The site on DksA, an RNA polymerase-binding transcription factor from Buchnera aphidicola, posed a problem of mixed chemistry. Acidic and basic side chains lay alongside serines, cysteines and a few hydrophobic residues, many of them in loops, so a binder had to cover the nonpolar patches while accommodating the polar groups beside them.

The target sequence was: MEKEKNKKTSSLNVLSIAGLQPYQKKIDEEYMNKDQILHFYKILETWKTQLQDEINHTLLYIQDNATNFPDPIDRATQEEEFSLDLRNRDRSRKLIKKIEITLKKIKEKDFGYCNSCSVEIGIRRLEARPTADLCIDCKTLAEIREKQMTG

The starting minibinder, 69 residues long, was: GNPPPTAAEIVRIQRTFRDARHKIAESKDARLNARIASVFARAIALFHSGEDPAELLRLIAELERLIPQ

Folding the sequences together gives this model.
Amino acid sequence: MEKEKNKKTSSLNVLSIAGLQPYQKKIDEEYMNKDQILHFYKILETWKTQLQDEINHTLLYIQDNATNFPDPIDRATQEEEFSLDLRNRDRSRKLIKKIEITLKKIKEKDFGYCNSCSVEIGIRRLEARPTADLCIDCKTLAEIREKQMTG
Amino acid sequence: GNPPPTAAEIVRIQRTFRDARHKIAESKDARLNARIASVFARAIALFHSGEDPAELLRLIAELERLIPQ
Repeated sequence: MEKEKNKKTSSLNVLSIAGLQPYQKKIDEEYMNKDQILHFYKILETWKTQLQDEINHTLLYIQDNATNFPDPIDRATQEEEFSLDLRNRDRSRKLIKKIEITLKKIKEKDFGYCNSCSVEIGIRRLEARPTADLCIDCKTLAEIREKQMTG
Repeated sequence: GNPPPTAAEIVRIQRTFRDARHKIAESKDARLNARIASVFARAIALFHSGEDPAELLRLIAELERLIPQ
């Protein structure tokens, strides 16, 4: 009974955004075949579109509120919200760019393979982080090198 | 210990790994593909371990010879 409550407090994962179930592998299926590529293409395109829509909605909100608050105190509050919205928009634009790089990998037949060693990243890891570009081993090596540099 | 690969050598290694994967995917030569896959797997293991950079570079040179221009 307690487990029937919606347990996803974040609700923000890329499968939910795309309205998709986890990919169901077929027996002896090739990695990143046509069906798997289509699955990730839908995830990436839907996620990009949602981010673009969020940016556009933010811009319209800022414009409307600037004309609707003549009171100086309300304008000071609005300017603080505007600064936060600009930072969030910048973060979203950077993520859109990363998604576009990932979509280009689909075209070059490089999607789903580690940028460093070309080993398969894996479907489940990519469903959690569709823009992942390193396998677990290479990600671990990169983190070790960062720790050695910082001391 | 052997010195780690230089930045230029790391780029060469990574490019060679990508080229090996693409060659296996496109080639119908089963004997060649089996040879490439064997050298590739060993090179990947050394790349991850960092254990023997000189042997890694020898295996990269072997992969480069197996992948025609």

All structures and effects on binding described here were computed, and would need experiments to confirm them. Each mutant was compared with the parent sequence, meaning the best design available at that point.

The first mutant combined R21Q and H22Y in the binder's first helix with H48F in its second. R21 had formed a salt bridge with target D110, hydrogen-bonded to the backbone of target K109 and rested against target Y113 and S118. H22 had also contacted K109 and D110, while H48 had touched target D137. In terms of predicted binding, the combination was a large step backward from the parent sequence. The mutant could not be placed reliably on the target. Loss of the arginine's network was a plausible cause, although the three mutations could not be separated.

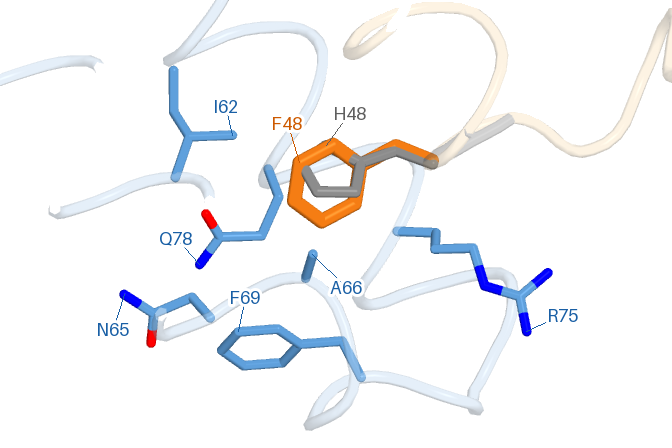
H48F is shown with the parent superimposed on the mutant's pose, the old side chain in gray, the new in orange and target residues, including I62, F69 and R75, in blue. These views use one predicted model apiece and draw its polar contacts as dashes; the text goes by what most predictions agree on, which may be fewer bonds.

A30P and S38D altered two positions in the binder's second helix, neither in regular contact with the target. The binder with both mutations matched the parent sequence in predicted binding and was not carried forward. The new residues also stayed clear of the target, which probably explained the tolerance. A hydrogen bond appeared between binder H48 and target D137 without evident benefit.

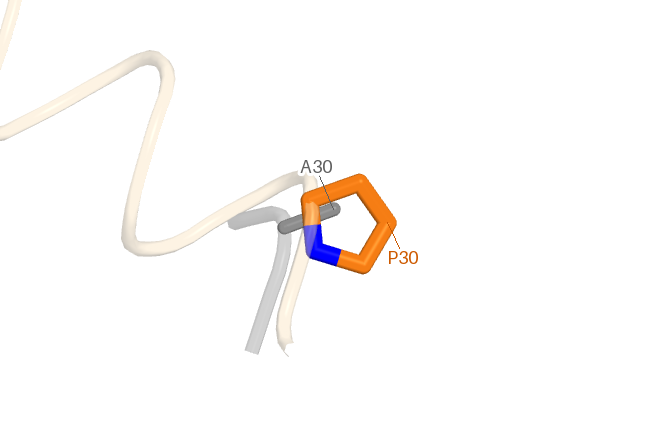
A30P is shown, with no target residue near enough to be drawn.

Q14S and R21W changed the binder glutamine that had hydrogen-bonded to target S116 and the arginine that had paired with target D110. The calculations suggested that these mutations may render the binder far less potent at binding the target. No dependable bound arrangement emerged. Tryptophan cannot form a salt bridge, and serine has a shorter reach than glutamine, so either mutation could have contributed.

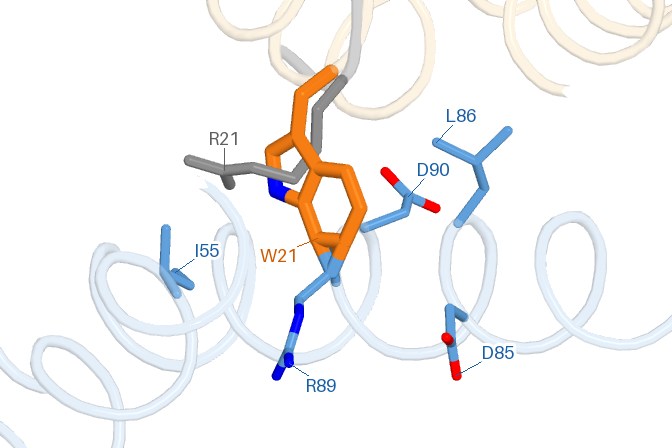
R21W is shown near target I55, D85, L86, R89 and D90, with the parent superimposed on the mutant's pose.

I10E placed a carboxylate in the binder's first helix, where the isoleucine had made no lasting target contact. With I10E, the binder was expected to bind about as tightly, and the parent sequence was retained. The glutamate only grazed target R145, and binder Q14 lost its hydrogen bond to target S116. Bringing opposite charges loosely together was apparently not enough to help.

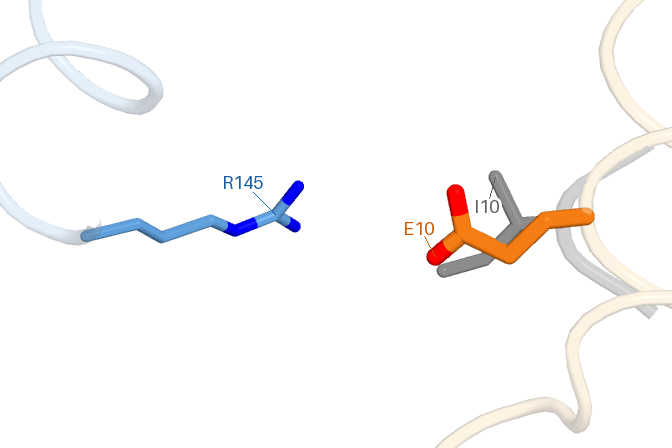
I10E is shown with target R145.

F47Y added a hydroxyl group to a ring in the binder's second helix that had lain against target S116 and C117. In terms of predicted binding, F47Y was an improvement, and it entered the parent sequence. The tyrosine kept both contacts and formed a hydrogen bond to S116. The gain probably came from offering the serine a polar partner while preserving the aromatic surface against the cysteine.

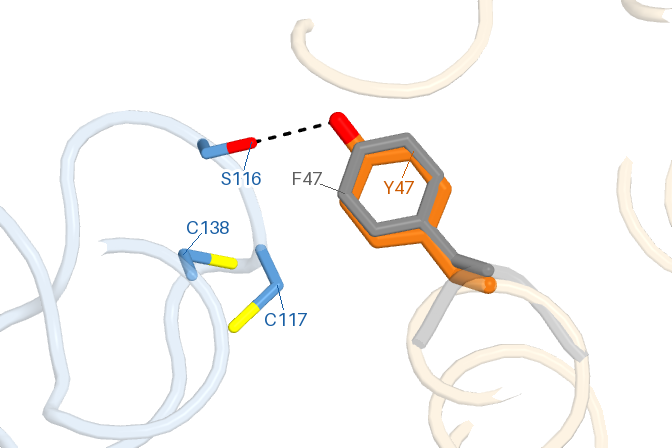
F47Y is shown with target S116, C117 and C138.

F17L replaced a ring in the binder's first helix, also in contact with target C117, with a smaller, branched side chain. The binder with F17L underperformed the parent sequence in the calculations. Leucine still reached C117, and binder F40 and I44 settled against target S118 and C117, respectively, but binder R21 lost its contact with S118. The broad face of phenylalanine may have fitted this loop better than leucine could.

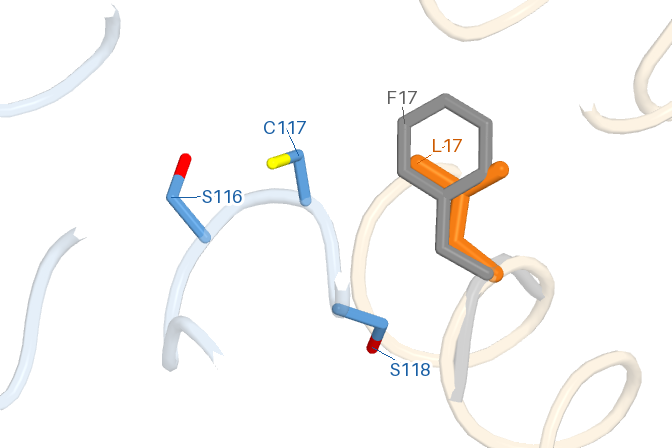
F17L is shown with target S116, C117 and S118.

A45V enlarged a residue in the binder's second helix that had no persistent contact with the target. Modelling indicated that A45V may render the binder less potent at binding than the parent sequence. The valine did not engage the target either. Binder H22 lost its contact with target K109, while binder F40 and I44 gained contacts with target S118 and C117. These shifts gave no clear explanation, though a beta-branched residue generally suits a helix less well than alanine does.

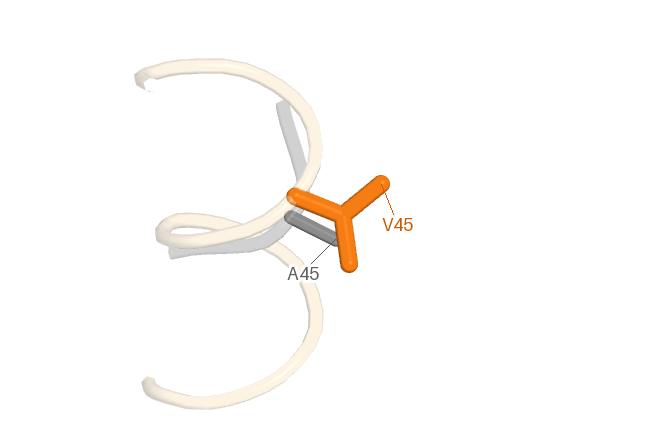
A45V is shown, with no target residue within drawing range.

I10E was next paired with I24L, changing two isoleucines in the binder's first helix that had both stood apart from the target. With this pair, the binder was expected to bind about as tightly as the parent sequence, which remained in place. Neither new residue made a steady contact. Binder Y47 gained a contact with target C138, but both it and binder Q14 lost their hydrogen bonds to target S116, and binder R18 lost its salt bridge to target D110. Individual polar contacts were thus an imperfect guide to the outcome.

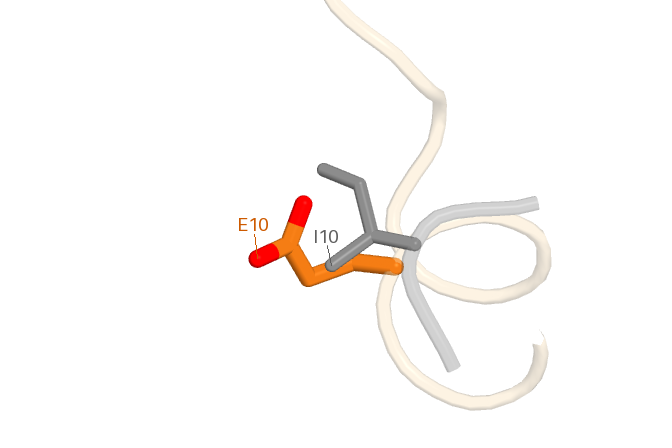
I10E is shown in the double mutant, with no target residue close enough to appear.

F17Y and R21I added a hydroxyl to the binder ring covering target C117 and removed the arginine that had engaged target K109, D110, Y113 and S118. In terms of computed binding, the pair was a major step backward. The modelled complex was too uncertain for contacts to be assigned. Isoleucine offers neither the charge nor the side-chain hydrogen bonds of arginine, which may have accounted for the loss, but the effect of the tyrosine remained unresolved.

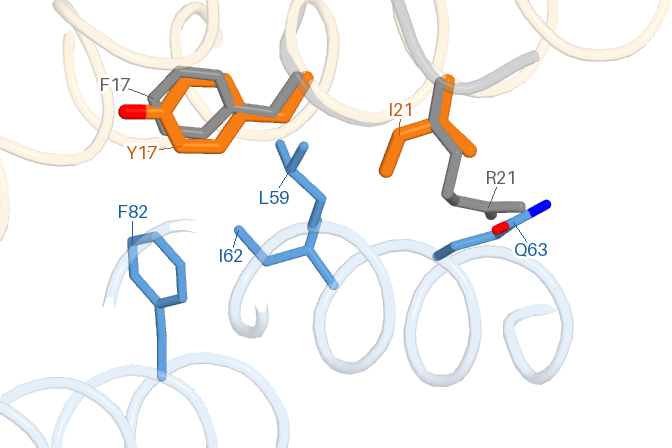
R21I and F17Y are shown near target L59, I62, Q63 and F82, with the parent overlaid on the mutant's pose.

E9D shortened a binder side chain that had no regular target partner, and the accompanying F17W enlarged the ring resting on target C117. The binder with these mutations was predicted to underperform the parent sequence by a wide margin. It had no well-defined position on the target, even with binder R21 intact. The bulkier indole may have been too large for the space beside C117, although aspartate could also have destabilized the helix.

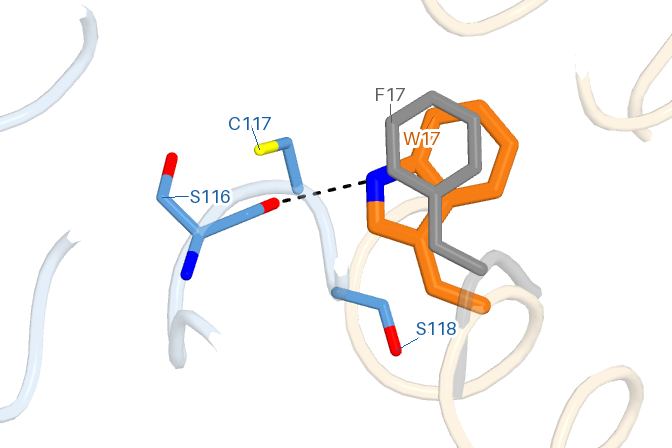
F17W is shown with target S116, C117 and S118.

V11A and F40R changed a binder valine without steady target contacts and a second-helix phenylalanine that had only brushed target C117 and S118. The predictions suggested that the pair may render the binder more potent at binding, and both mutations joined the parent sequence. A11 stayed off the target, whereas R40 hydrogen-bonded to the backbone of S118. Binder R21 also gained a hydrogen bond to S118, while binder R18 lost its backbone hydrogen bond to that residue. A long hydrogen-bond donor plausibly suited this loop better than a marginally engaged ring, but F40R was not tested alone.

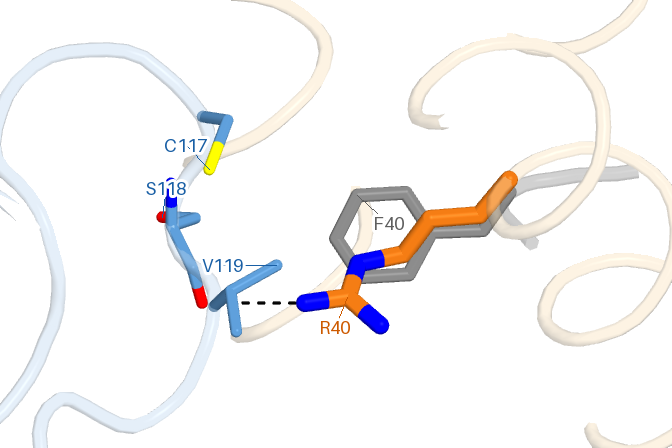
F40R is shown with target C117, S118 and V119.

I10E, I24L and S38D were then combined, at three binder positions that had lacked consistent target contacts. With all three, the binder was expected to bind slightly more tightly, and this mutant became the parent sequence. E10 made only glancing contact with target S116, and the other two remained uninvolved. Binder R18 regained its backbone hydrogen bond to target S118, while binder R21, Y47 and H48 lost hydrogen bonds to target S118, S116 and D137, respectively. The contacts did not explain the small gain.

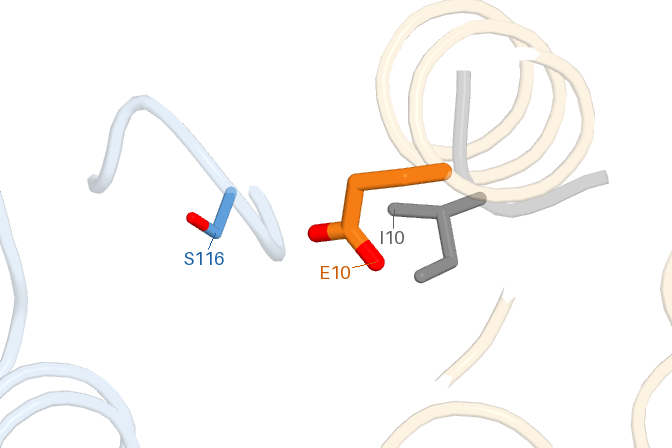
I10E is shown in the triple mutant with target S116.

S49T added a methyl group to a serine in the binder's second helix that had not engaged the target. In terms of predicted binding, S49T was neither a gain nor a loss, and it was not kept. The threonine likewise remained outside the interface, consistent with its lack of effect. Elsewhere, binder H48 came against target C117, and binder R18 lost its backbone hydrogen bond to target S118.

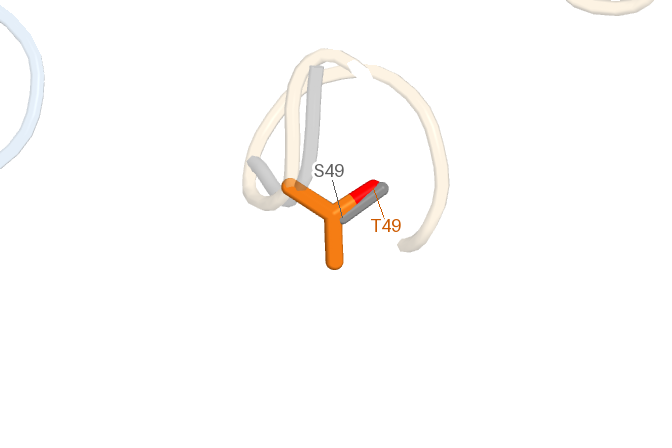
S49T is shown, with no target residue nearby to draw.

F17L was combined with A30P, changing the binder ring on target C117 together with an alanine away from the interface. The binder with this pair underperformed the parent sequence in predicted binding. Leucine again touched C117. Binder R21 gained a hydrogen bond to target S118 as binder R18 lost one, and binder H48 added contacts with target C117 and D137. Because F17L alone had also been unfavorable and A30P had been tolerated alongside S38D, the leucine was the likelier cause.

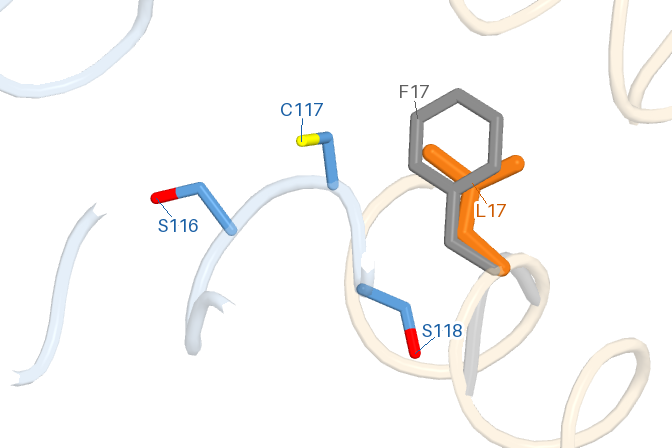
F17L is shown in the double mutant with target S116, C117 and S118.

P4Q replaced a proline in the binder's N-terminal loop that had rested against target R145. According to the calculations, P4Q may leave the binder about equally potent at binding, and the parent sequence was unchanged. The glutamine scarcely reached R145, while binder H48 gained a contact with target C117 and a hydrogen bond to target D137. The proline contact therefore appeared either minor or readily compensated.

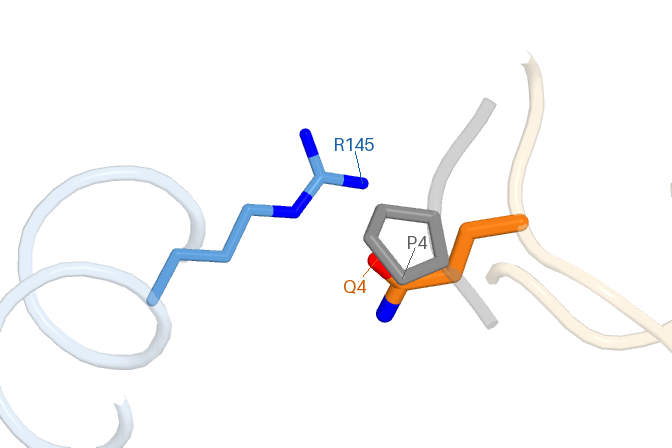
P4Q is shown with target R145.

R21E and R40W replaced two binder arginines, the first salt-bridged to target D110 and the second hydrogen-bonded to the backbone of target S118. With these mutations, the binder was expected to bind far less tightly. No trustworthy model of the complex was obtained. In the parent's orientation, glutamate would have faced the like charge of D110 and tryptophan might have crowded the loop, so both were plausible contributors.

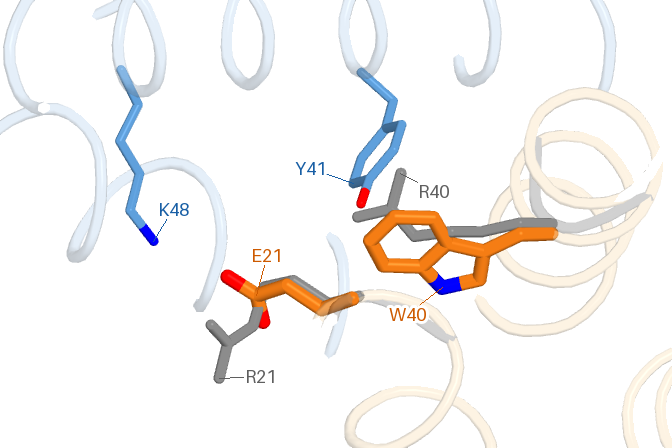
R21E and R40W are shown near target Y41 and K48, with the parent overlaid on the mutant's pose.

The best design overall carried I10E, V11A, I24L, S38D, F40R and F47Y. It was predicted to bind far better than the starting design, and its interface was modelled with confidence.

Its sequence was: GNPPPTAAEEARIQRTFRDARHKLAESKDARLNARIADVRARAIALYHSGEDPAELLRLIAELERLIPQ

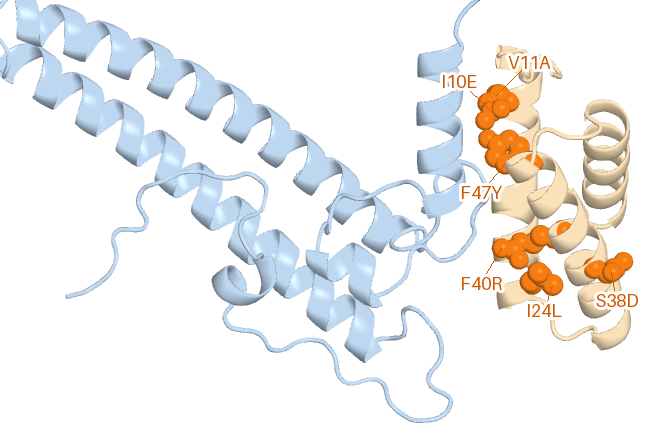
The whole final complex is shown with the target in pale blue, the binder in pale orange and the side chains that differ from the start as orange spheres.

Taken together, the predictions favored a binder that laid aromatic rings against target C117 and surrounded them with polar partners for the neighboring loop residues. Phenylalanine was preferred at binder position 17, where leucine fell short and both tyrosine and tryptophan appeared only in strongly disfavored double mutants. At binder position 47, tyrosine was preferred to phenylalanine. It covered target S116, C117 and C138 in the best design, although its hydrogen bond to S116 did not persist.

Among the polar positions, the predictions favored arginine at binder position 21, where it met both the charge of target D110 and the backbone of target K109. Arginine at binder position 40, introduced together with V11A, supplied a donor for the backbone of target S118. Binder R18 and H22 gave D110 further partners, while binder Q14, I44 and H48 contacted target S116, V119 and D137, respectively. The clearest change to avoid was replacement of R21, since every mutant lacking it lost a reliable predicted binding mode, although each also carried other mutations. Positions outside the interface were mostly tolerant, but alanine was favored over valine at binder position 45.